# Tuning a minibinder against an AraC family regulator

The target is an AraC family transcriptional regulator from Sphingobacterium sp. CZ-2, and the sequence used here may be just one domain of the protein.

Target sequence: MEASKDTRNLKCSNIDLKIIKEIKTYLEENSHEDIHIVTLVRQFGINEFKLKTIFKQVYGITVMRYLRKCRMDRAQDMLVNTDLEIKEIAFLIGFKYAHHFSKVYQAHFHVLPKDARGHIYDNLLINKS

The binder, an 82-residue minibinder, starts from this sequence: SERQRRDWEIIRAIIELLLSGEPTPEEIKEALRLLRKLRRTTSDPILRLIIRWLIKYLEKRLEYAKEDYEEEYEEEDDEDDE

Here is the predicted structure of the unmutated complex.
């Protein structure tokens, strides 16, 4: 009984916590891959209920939302640091179609990718001392 | 720098090849050769990440092309001559 309480917190199962940390790192490093809950279950040997429950308990966000965040953070880095076209960025972060990428980006950041490039630069220039 | 600009031009050309259709196995192998060369020479963190991702993507795609292609052996990977 007390183990299930600790499973809801940081010191519950060391094996489960290690697997969940590995999954988080995997999402961060491989966000461009075609990743689904099923592929993570197969690859890491953790059942789906456990993956979803523990990941959200530890990180406060669902697995698939975290993957989307990683993809969007990468897209923003590419917008700031490169002159790649939007369709090229979309491809690199794992989107088949640029318009789908633009919709997800806008939902996440509340601006279109083409507008964000100028907005990001303006914010960086304003914040420089 | 001109080298960094050339490196990005190579990356864009590979991305455009992939976006335009189905590259041949020979085109995939040449893209991999170029990417591996770039990996050895670039220090730009964003470019290195993109190179790593493109290499993994192209290696996977070449593996699938070999599966479709493996109905004939042009060289023995195992004991196939009798």

The site on the target is built from helices and their neighboring loops. It includes a polar stretch from E29 to E33 and a longer one from R74 to G94, where hydrophobic M78, L84, F91 and L92 mix with charged residues such as K87 and E88. The binder meets it with helices 1 and 3.

All structures and outcomes here are computed, not measured. Each variant makes one substitution in the best design so far and is compared with that design.

## 1. L19D

L19, on the binder's helix 1, packs against the target's K87 and F91. The binder bearing L19D is predicted to underperform the starting design by a wide margin, and it is dropped.

No reliable bound structure emerges. Aspartate is short and charged, so it probably cannot cover an aromatic ring as leucine does, even with a lysine nearby.

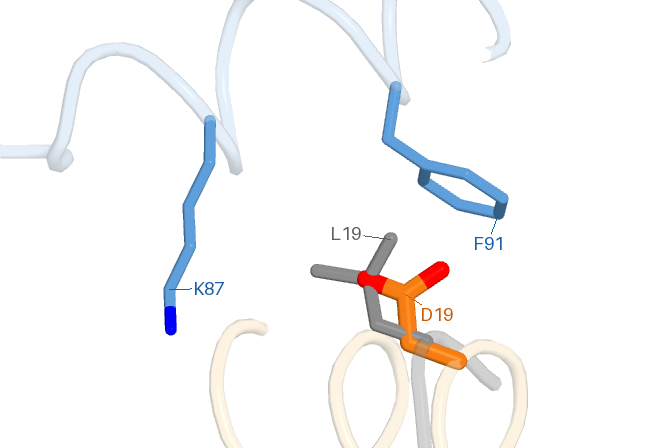
L19D laid onto the earlier design's pose beside target K87 and F91, with the old side chain gray, the new one orange and target residues blue. The close-ups each come from a single predicted structure, whose polar contacts are dashed; only those that persist from model to model count as bonds in the text.

## 2. I46F

I46, on binder helix 3, only grazes the target's D77, N81 and T82. After I46F, the modelled interface is plausibly less stable, so isoleucine stays.

The variant's placement on the target is uncertain. A light contact can look like spare room, but a rigid phenyl ring may not fit it.

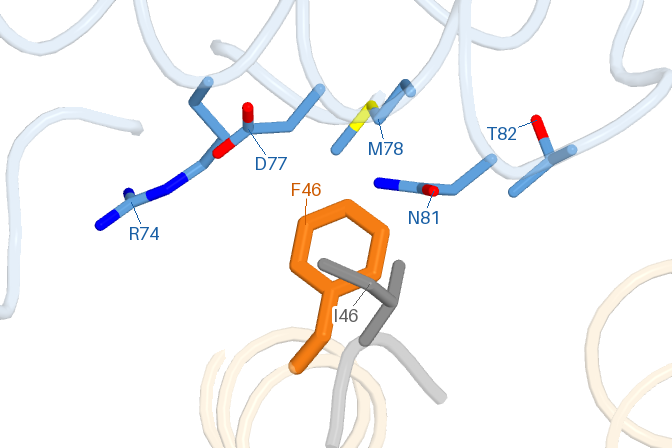
I46F near the target's R74, D77, M78, N81 and T82.

## 3. I15M

The binder's I15 rests on target E88 and L92 from helix 1. Introducing I15M decreases predicted affinity, and the substitution is set aside.

There is no dependable pose to inspect. Both residues are hydrophobic, so shape is the likely issue: compact, branched isoleucine may fill this spot better than a flexible chain.

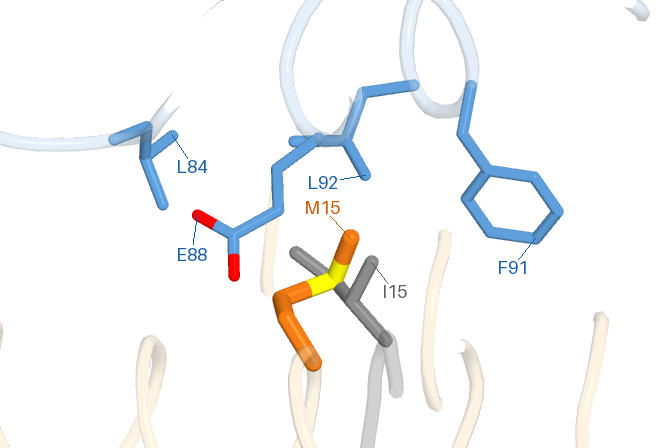
I15M with target residues L84, E88, F91 and L92.

## 4. I50P

I50 sits in binder helix 3 and packs against the target's M78 and L92. With I50P, computed binding comes out weaker than for the starting design, which remains the best so far.

The prediction does not settle on a complex. Proline lacks the backbone NH that a helix uses for hydrogen bonding, so it may distort helix 3 as well as remove hydrophobic packing.

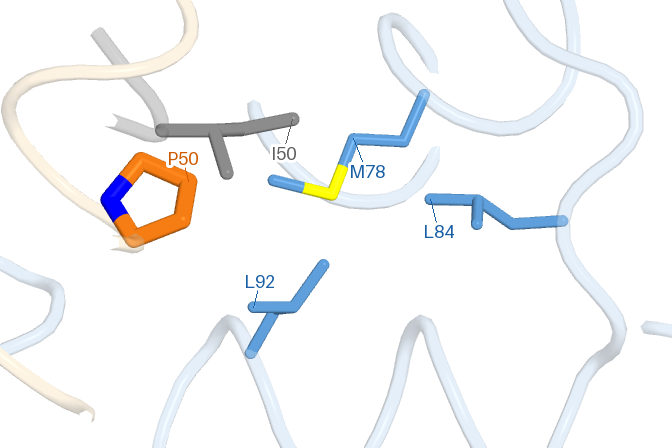
I50P beside M78, L84 and L92 of the target.

## 5. K60V

K60, further along binder helix 3, makes no consistent contact with the target. K60V proves a large regression in predicted binding and is discarded.

The variant has no trustworthy pose, and the starting contacts do not explain the loss. Valine's poor fit to helices could matter, as could losing a positive charge near the target's E33.

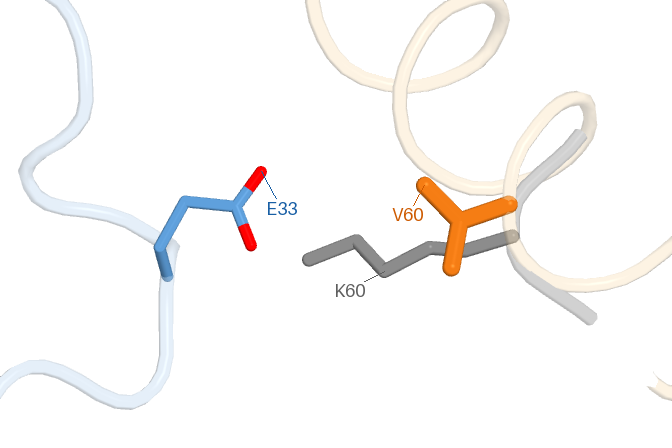
K60V laid onto the earlier design's pose, with the target's E33.

## 6. R52E

From helix 3, the binder's R52 hydrogen-bonds to the backbone of target E29. The R52E variant is expected to bind more weakly than the starting design, so arginine is kept.

Its binding mode is unresolved. Arginine can donate a hydrogen bond to a backbone carbonyl, whereas glutamate cannot, and its charge may also repel E29.

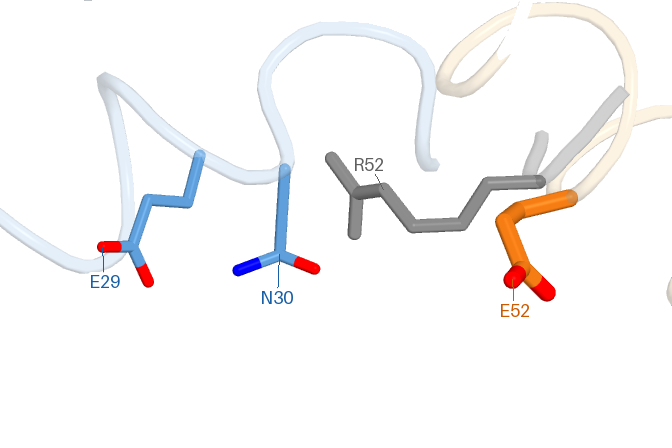
R52E next to target E29 and N30.

## 7. L19W

Back on helix 1, the binder's L19 lies against target K87 and F91. The binder bearing L19W is predicted to underperform the starting design and is not carried forward.

No convincing complex appears. Tryptophan offers plenty of nonpolar surface, but its double ring may be too bulky here.

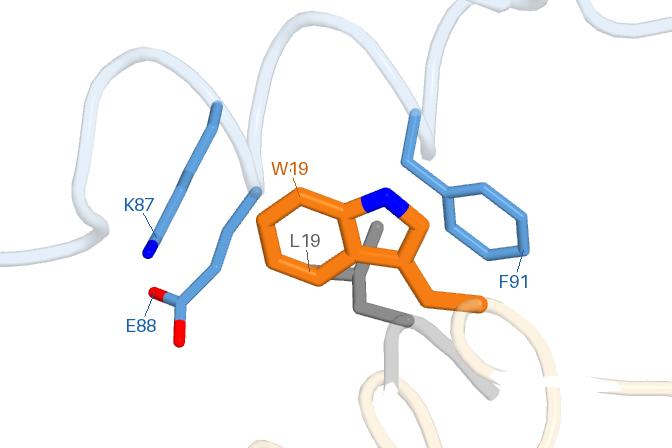
L19W with the target's K87, E88 and F91.

## 8. R52N

This variant again replaces the binder's R52, the partner of the target's E29 backbone. The predicted interface after R52N is plausibly less stable, and the starting design stands.

The pose is again uncertain. Asparagine is neutral and can donate hydrogen bonds, so repulsion cannot account for both losses at this position. Arginine's reach or positive charge probably matters.

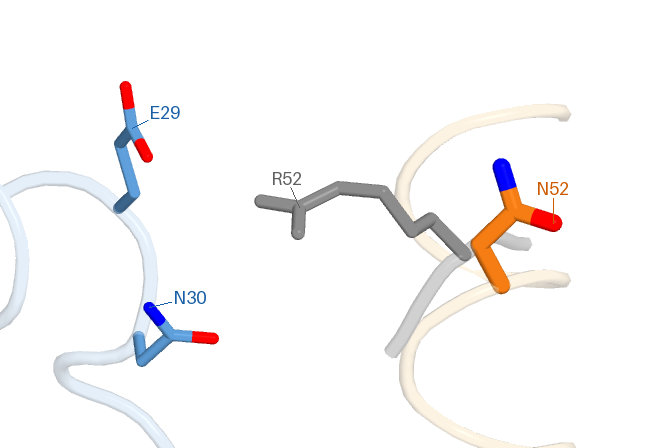
R52N alongside E29 and N30 of the target.

## 9. K56S

K56, on binder helix 3, brushes the target's N30 and E33. Introducing K56S greatly increases predicted affinity, making this the best design so far.

S56 hydrogen-bonds to target E33, and other contacts shift too. Binder I46 now packs on target M78 and T82, and binder Y57 on target H32. On helix 1, L19 loses contact with target K87, while E16 is no longer close to the like-charged target E85. Replacing the long lysine may let helix 3 seat better, so the gain need not come from the new hydrogen bond alone.

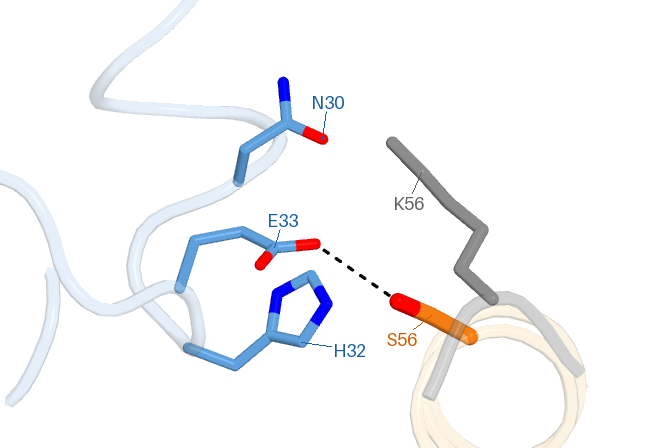
K56S with target residues N30, H32 and E33.

## 10. S56N

The binder's new S56 is hydrogen-bonded to target E33. With S56N, modelled binding comes out far weaker than for the best design so far, so serine stays.

The complex can no longer be placed reliably. Asparagine is also small and polar, but its amide has a different geometry from a hydroxyl. Polarity alone does not seem to be enough.

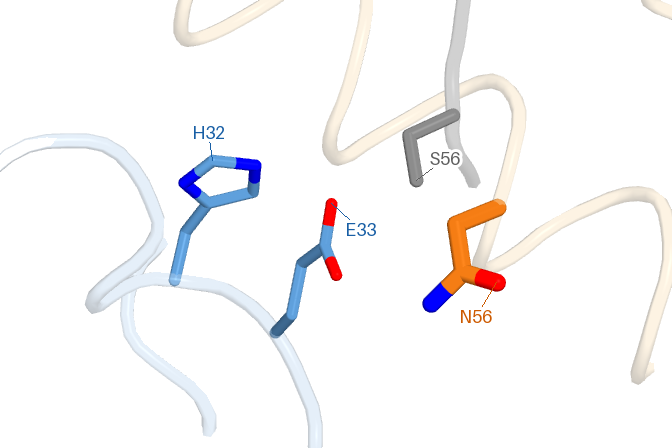
S56N near the target's H32 and E33.

## 11. R52E

In the K56S design, binder R52 hydrogen-bonds to target N30 as well as to the E29 backbone. Here R52E is a large predicted regression and is dropped again.

As before, no credible pose results. Glutamate presumably cannot stand in for arginine as a donor, and the improved design does not make up for that.

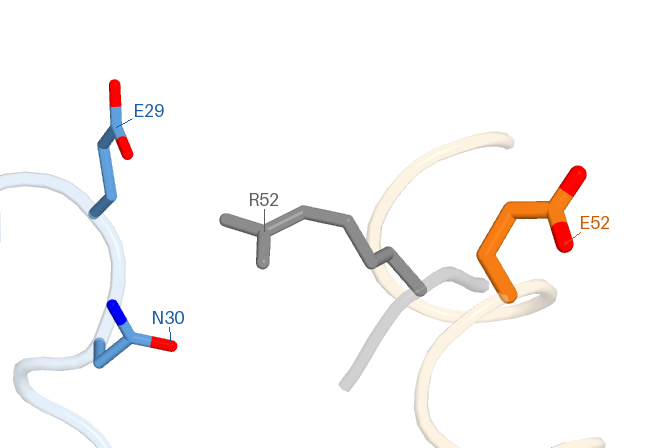
R52E with the target's E29 and N30.

## 12. L19E

The binder's L19 now packs only against target F91. The L19E variant's computed binding is much weaker than that of the best design so far, and it is not kept.

E19 still touches F91, binder I15 gains contact with that ring, and binder E16 is no longer close to target E88. Those changes look harmless, but no salt bridge to target K87 appears. As with aspartate, the likely cost is placing a water-loving carboxylate against a hydrophobic surface.

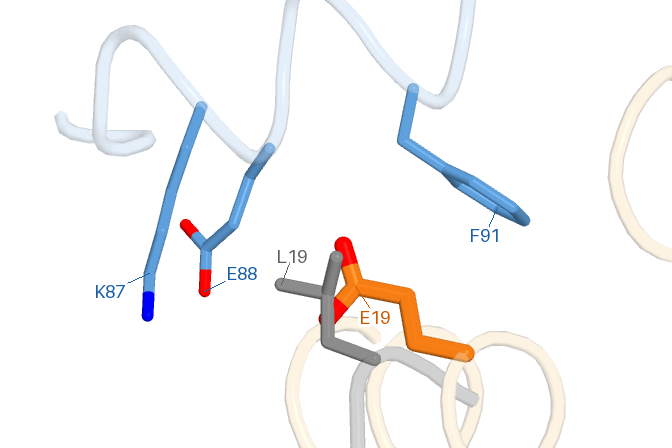
L19E beside target K87, E88 and F91.

## 13. R12D

R12, on binder helix 1, hydrogen-bonds to the target's D83 backbone, packs on L84 and forms a salt bridge with E88. The binder bearing R12D is predicted to fall far short of the best design so far, so R12 remains.

The variant finds no well-defined pose. Aspartate probably loses arginine's interactions while bringing negative charge to an already acidic patch.

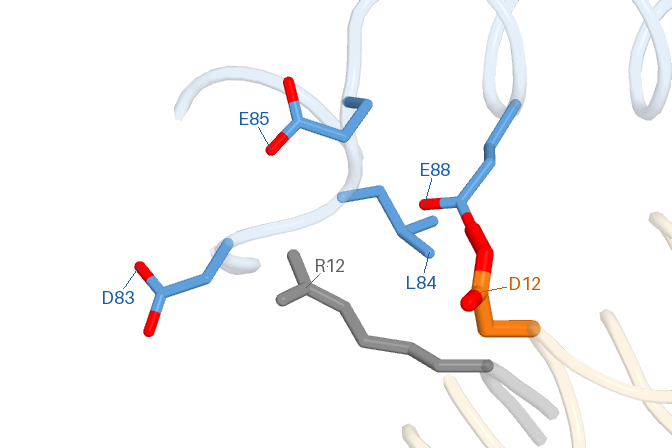
R12D among the target's D83, L84, E85 and E88.

## 14. L19M

The binder's L19 still has target F91 as its packing partner. After L19M, the modelled interface is plausibly more stable, and the best design so far becomes K56S + L19M.

M19 packs across target K87, E88 and F91. Its unbranched, uncharged chain can probably follow the nonpolar stems of the charged residues while still covering the ring. The gain comes even though binder S56 loses its hydrogen bond to target E33, and binder K60 loses a salt bridge it had formed with the same residue.

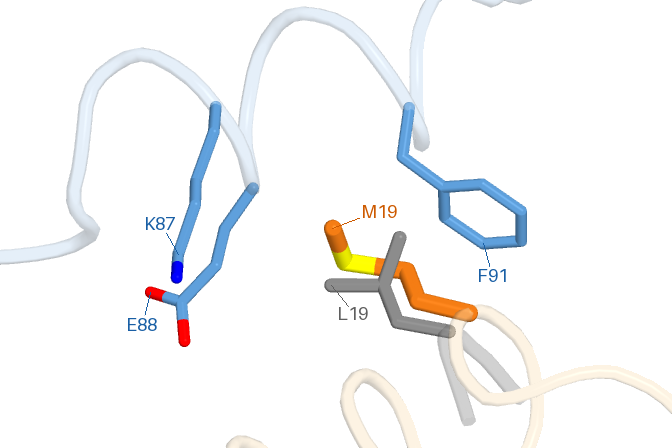
L19M with K87, E88 and F91 of the target.

## 15. Y57H

Y57, on binder helix 3, packs against target F91 and L92 and hydrogen-bonds to the L92 backbone. Introducing Y57H sharply decreases predicted affinity, so tyrosine is retained.

H57 keeps the F91 contact but loses both the packing and the hydrogen bond with L92. The smaller, more polar ring probably cannot match tyrosine's combination of broad surface and far-reaching hydroxyl.

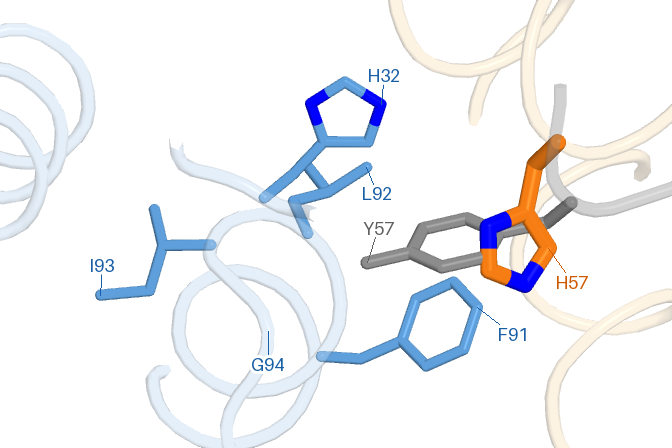
Y57H with target residues H32, F91, L92, I93 and G94.

## 16. K60D

At this stage the binder's K60 makes only glancing contact with target E33. With K60D, predicted binding comes out far weaker than for the best design so far, and lysine stays.

D60 puts a negative charge close to E33, and the likely repulsion is not offset by binder S56 regaining its hydrogen bond there. Since neutral valine also fared badly, the positive charge may be useful even without a steady contact.

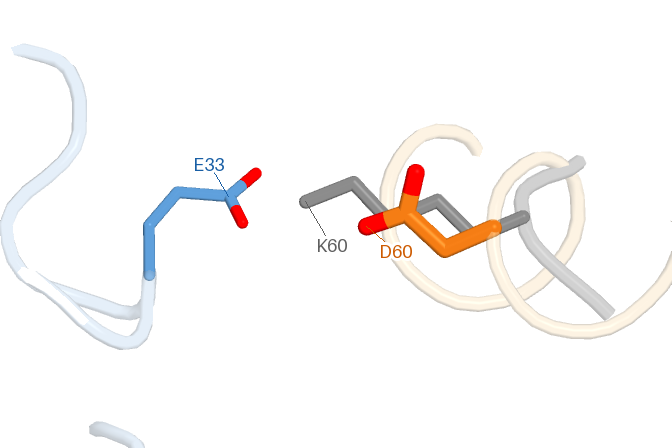
K60D next to the target's E33.

## 17. W53I

W53, on binder helix 3, hydrogen-bonds to target H32 and packs against H32, R74, M78, L92 and I93. W53I is a predicted improvement and joins K56S + L19M in the best design so far.

I53 touches only H32 and L92, but binder S56 recovers its hydrogen bond to target E33 and binder K60 its salt bridge. Binder E16 is no longer near target E88, although binder R52 now lies close to the like-charged target R74. Tryptophan may have been propping the helix away from its polar partners, a reminder that a widely connected residue is not always the best fit.

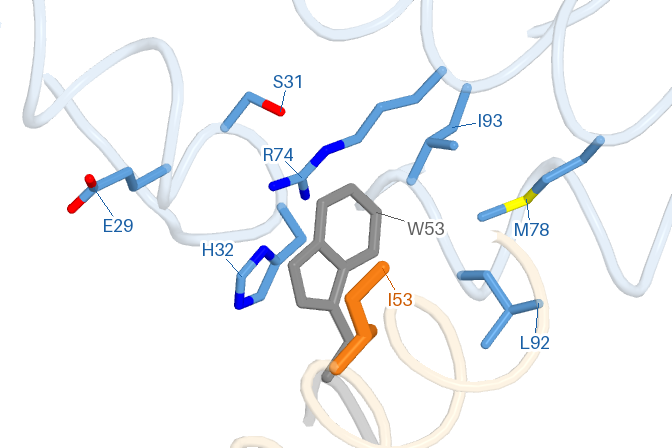
W53I with the target's E29, S31, H32, R74, M78, L92 and I93.

## 18. M19F

The binder's M19 now packs on target K87 and F91. The M19F variant is expected to bind more weakly than the best design so far, so methionine is kept.

F19 touches the same residues, so the contacts alone do not explain the drop. Together with the tryptophan result, it suggests that rigid rings suit this spot less well than a flexible chain.

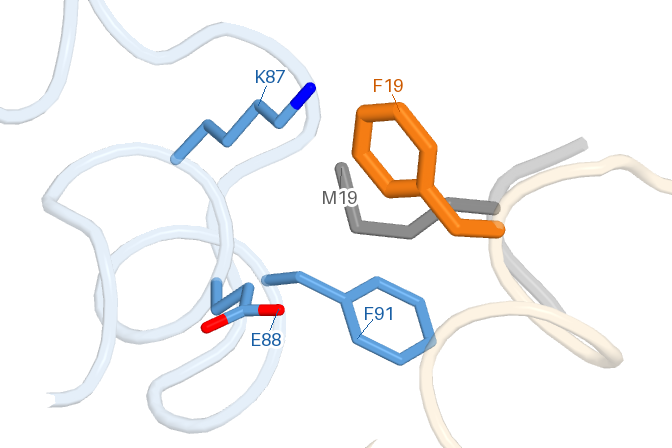
M19F beside target K87, E88 and F91.

## 19. S56Y

The binder's S56 is once more hydrogen-bonded to target E33. The binder bearing S56Y is predicted to perform about like the best design so far, and serine stays in place.

Y56 packs against target H32 and E33 in place of the hydrogen bond. Binder Y57 loses its packing on H32, and binder K60 its salt bridge with E33. The gains and losses seem to cancel, so small size is not a strict requirement here.

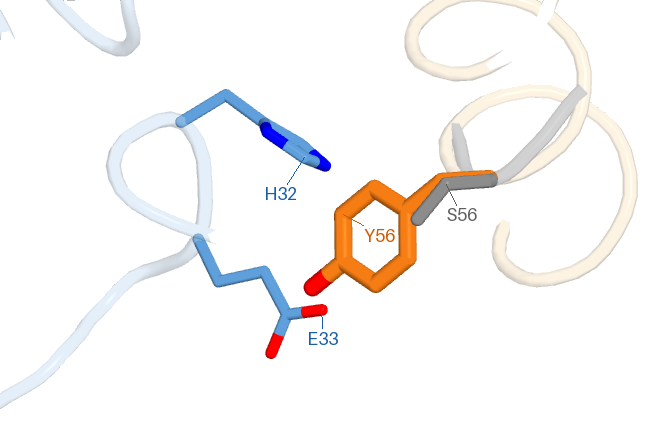
S56Y with the target's H32 and E33.

## The resulting design

The best design overall is K56S + L19M + W53I. It is predicted to bind far better than the starting design, with a confidently modelled interface.

Final sequence: SERQRRDWEIIRAIIELLMSGEPTPEEIKEALRLLRKLRRTTSDPILRLIIRILISYLEKRLEYAKEDYEEEYEEEDDEDDE

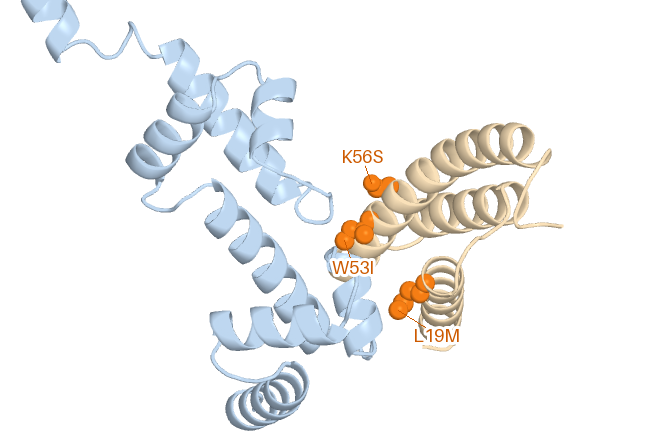
The whole final complex, with the target pale blue, the binder pale orange and side chains that differ from the start as orange spheres.

## What this target wants from a binder

The predictions favor well-fitted hydrophobic side chains around the target's F91 and L92. On the binder, that means isoleucine at 15, 50 and 53, flexible methionine at 19, and tyrosine at 57, which both packs and hydrogen-bonds to the target's backbone. Binder I46 extends the packing toward target M78 and T82. Binder W8, L18, L49 and L54 also make contact but were never varied.

At the site's acidic edges, the predictions favor long, positive side chains on the binder: R12 for the target's D83 backbone and E88, R52 for the E29 backbone, and K60 for E33. Binder position 56, also facing E33, does well with serine and about equally with tyrosine, while lysine and asparagine fare much worse.

They disfavor acidic residues at binder positions 12, 19, 52 and 60, proline at 50, and large rings at 19, 46 and 53. Even similar-looking replacements, such as I15M and Y57H, lower predicted binding, so each side chain's shape appears to matter along with its chemistry.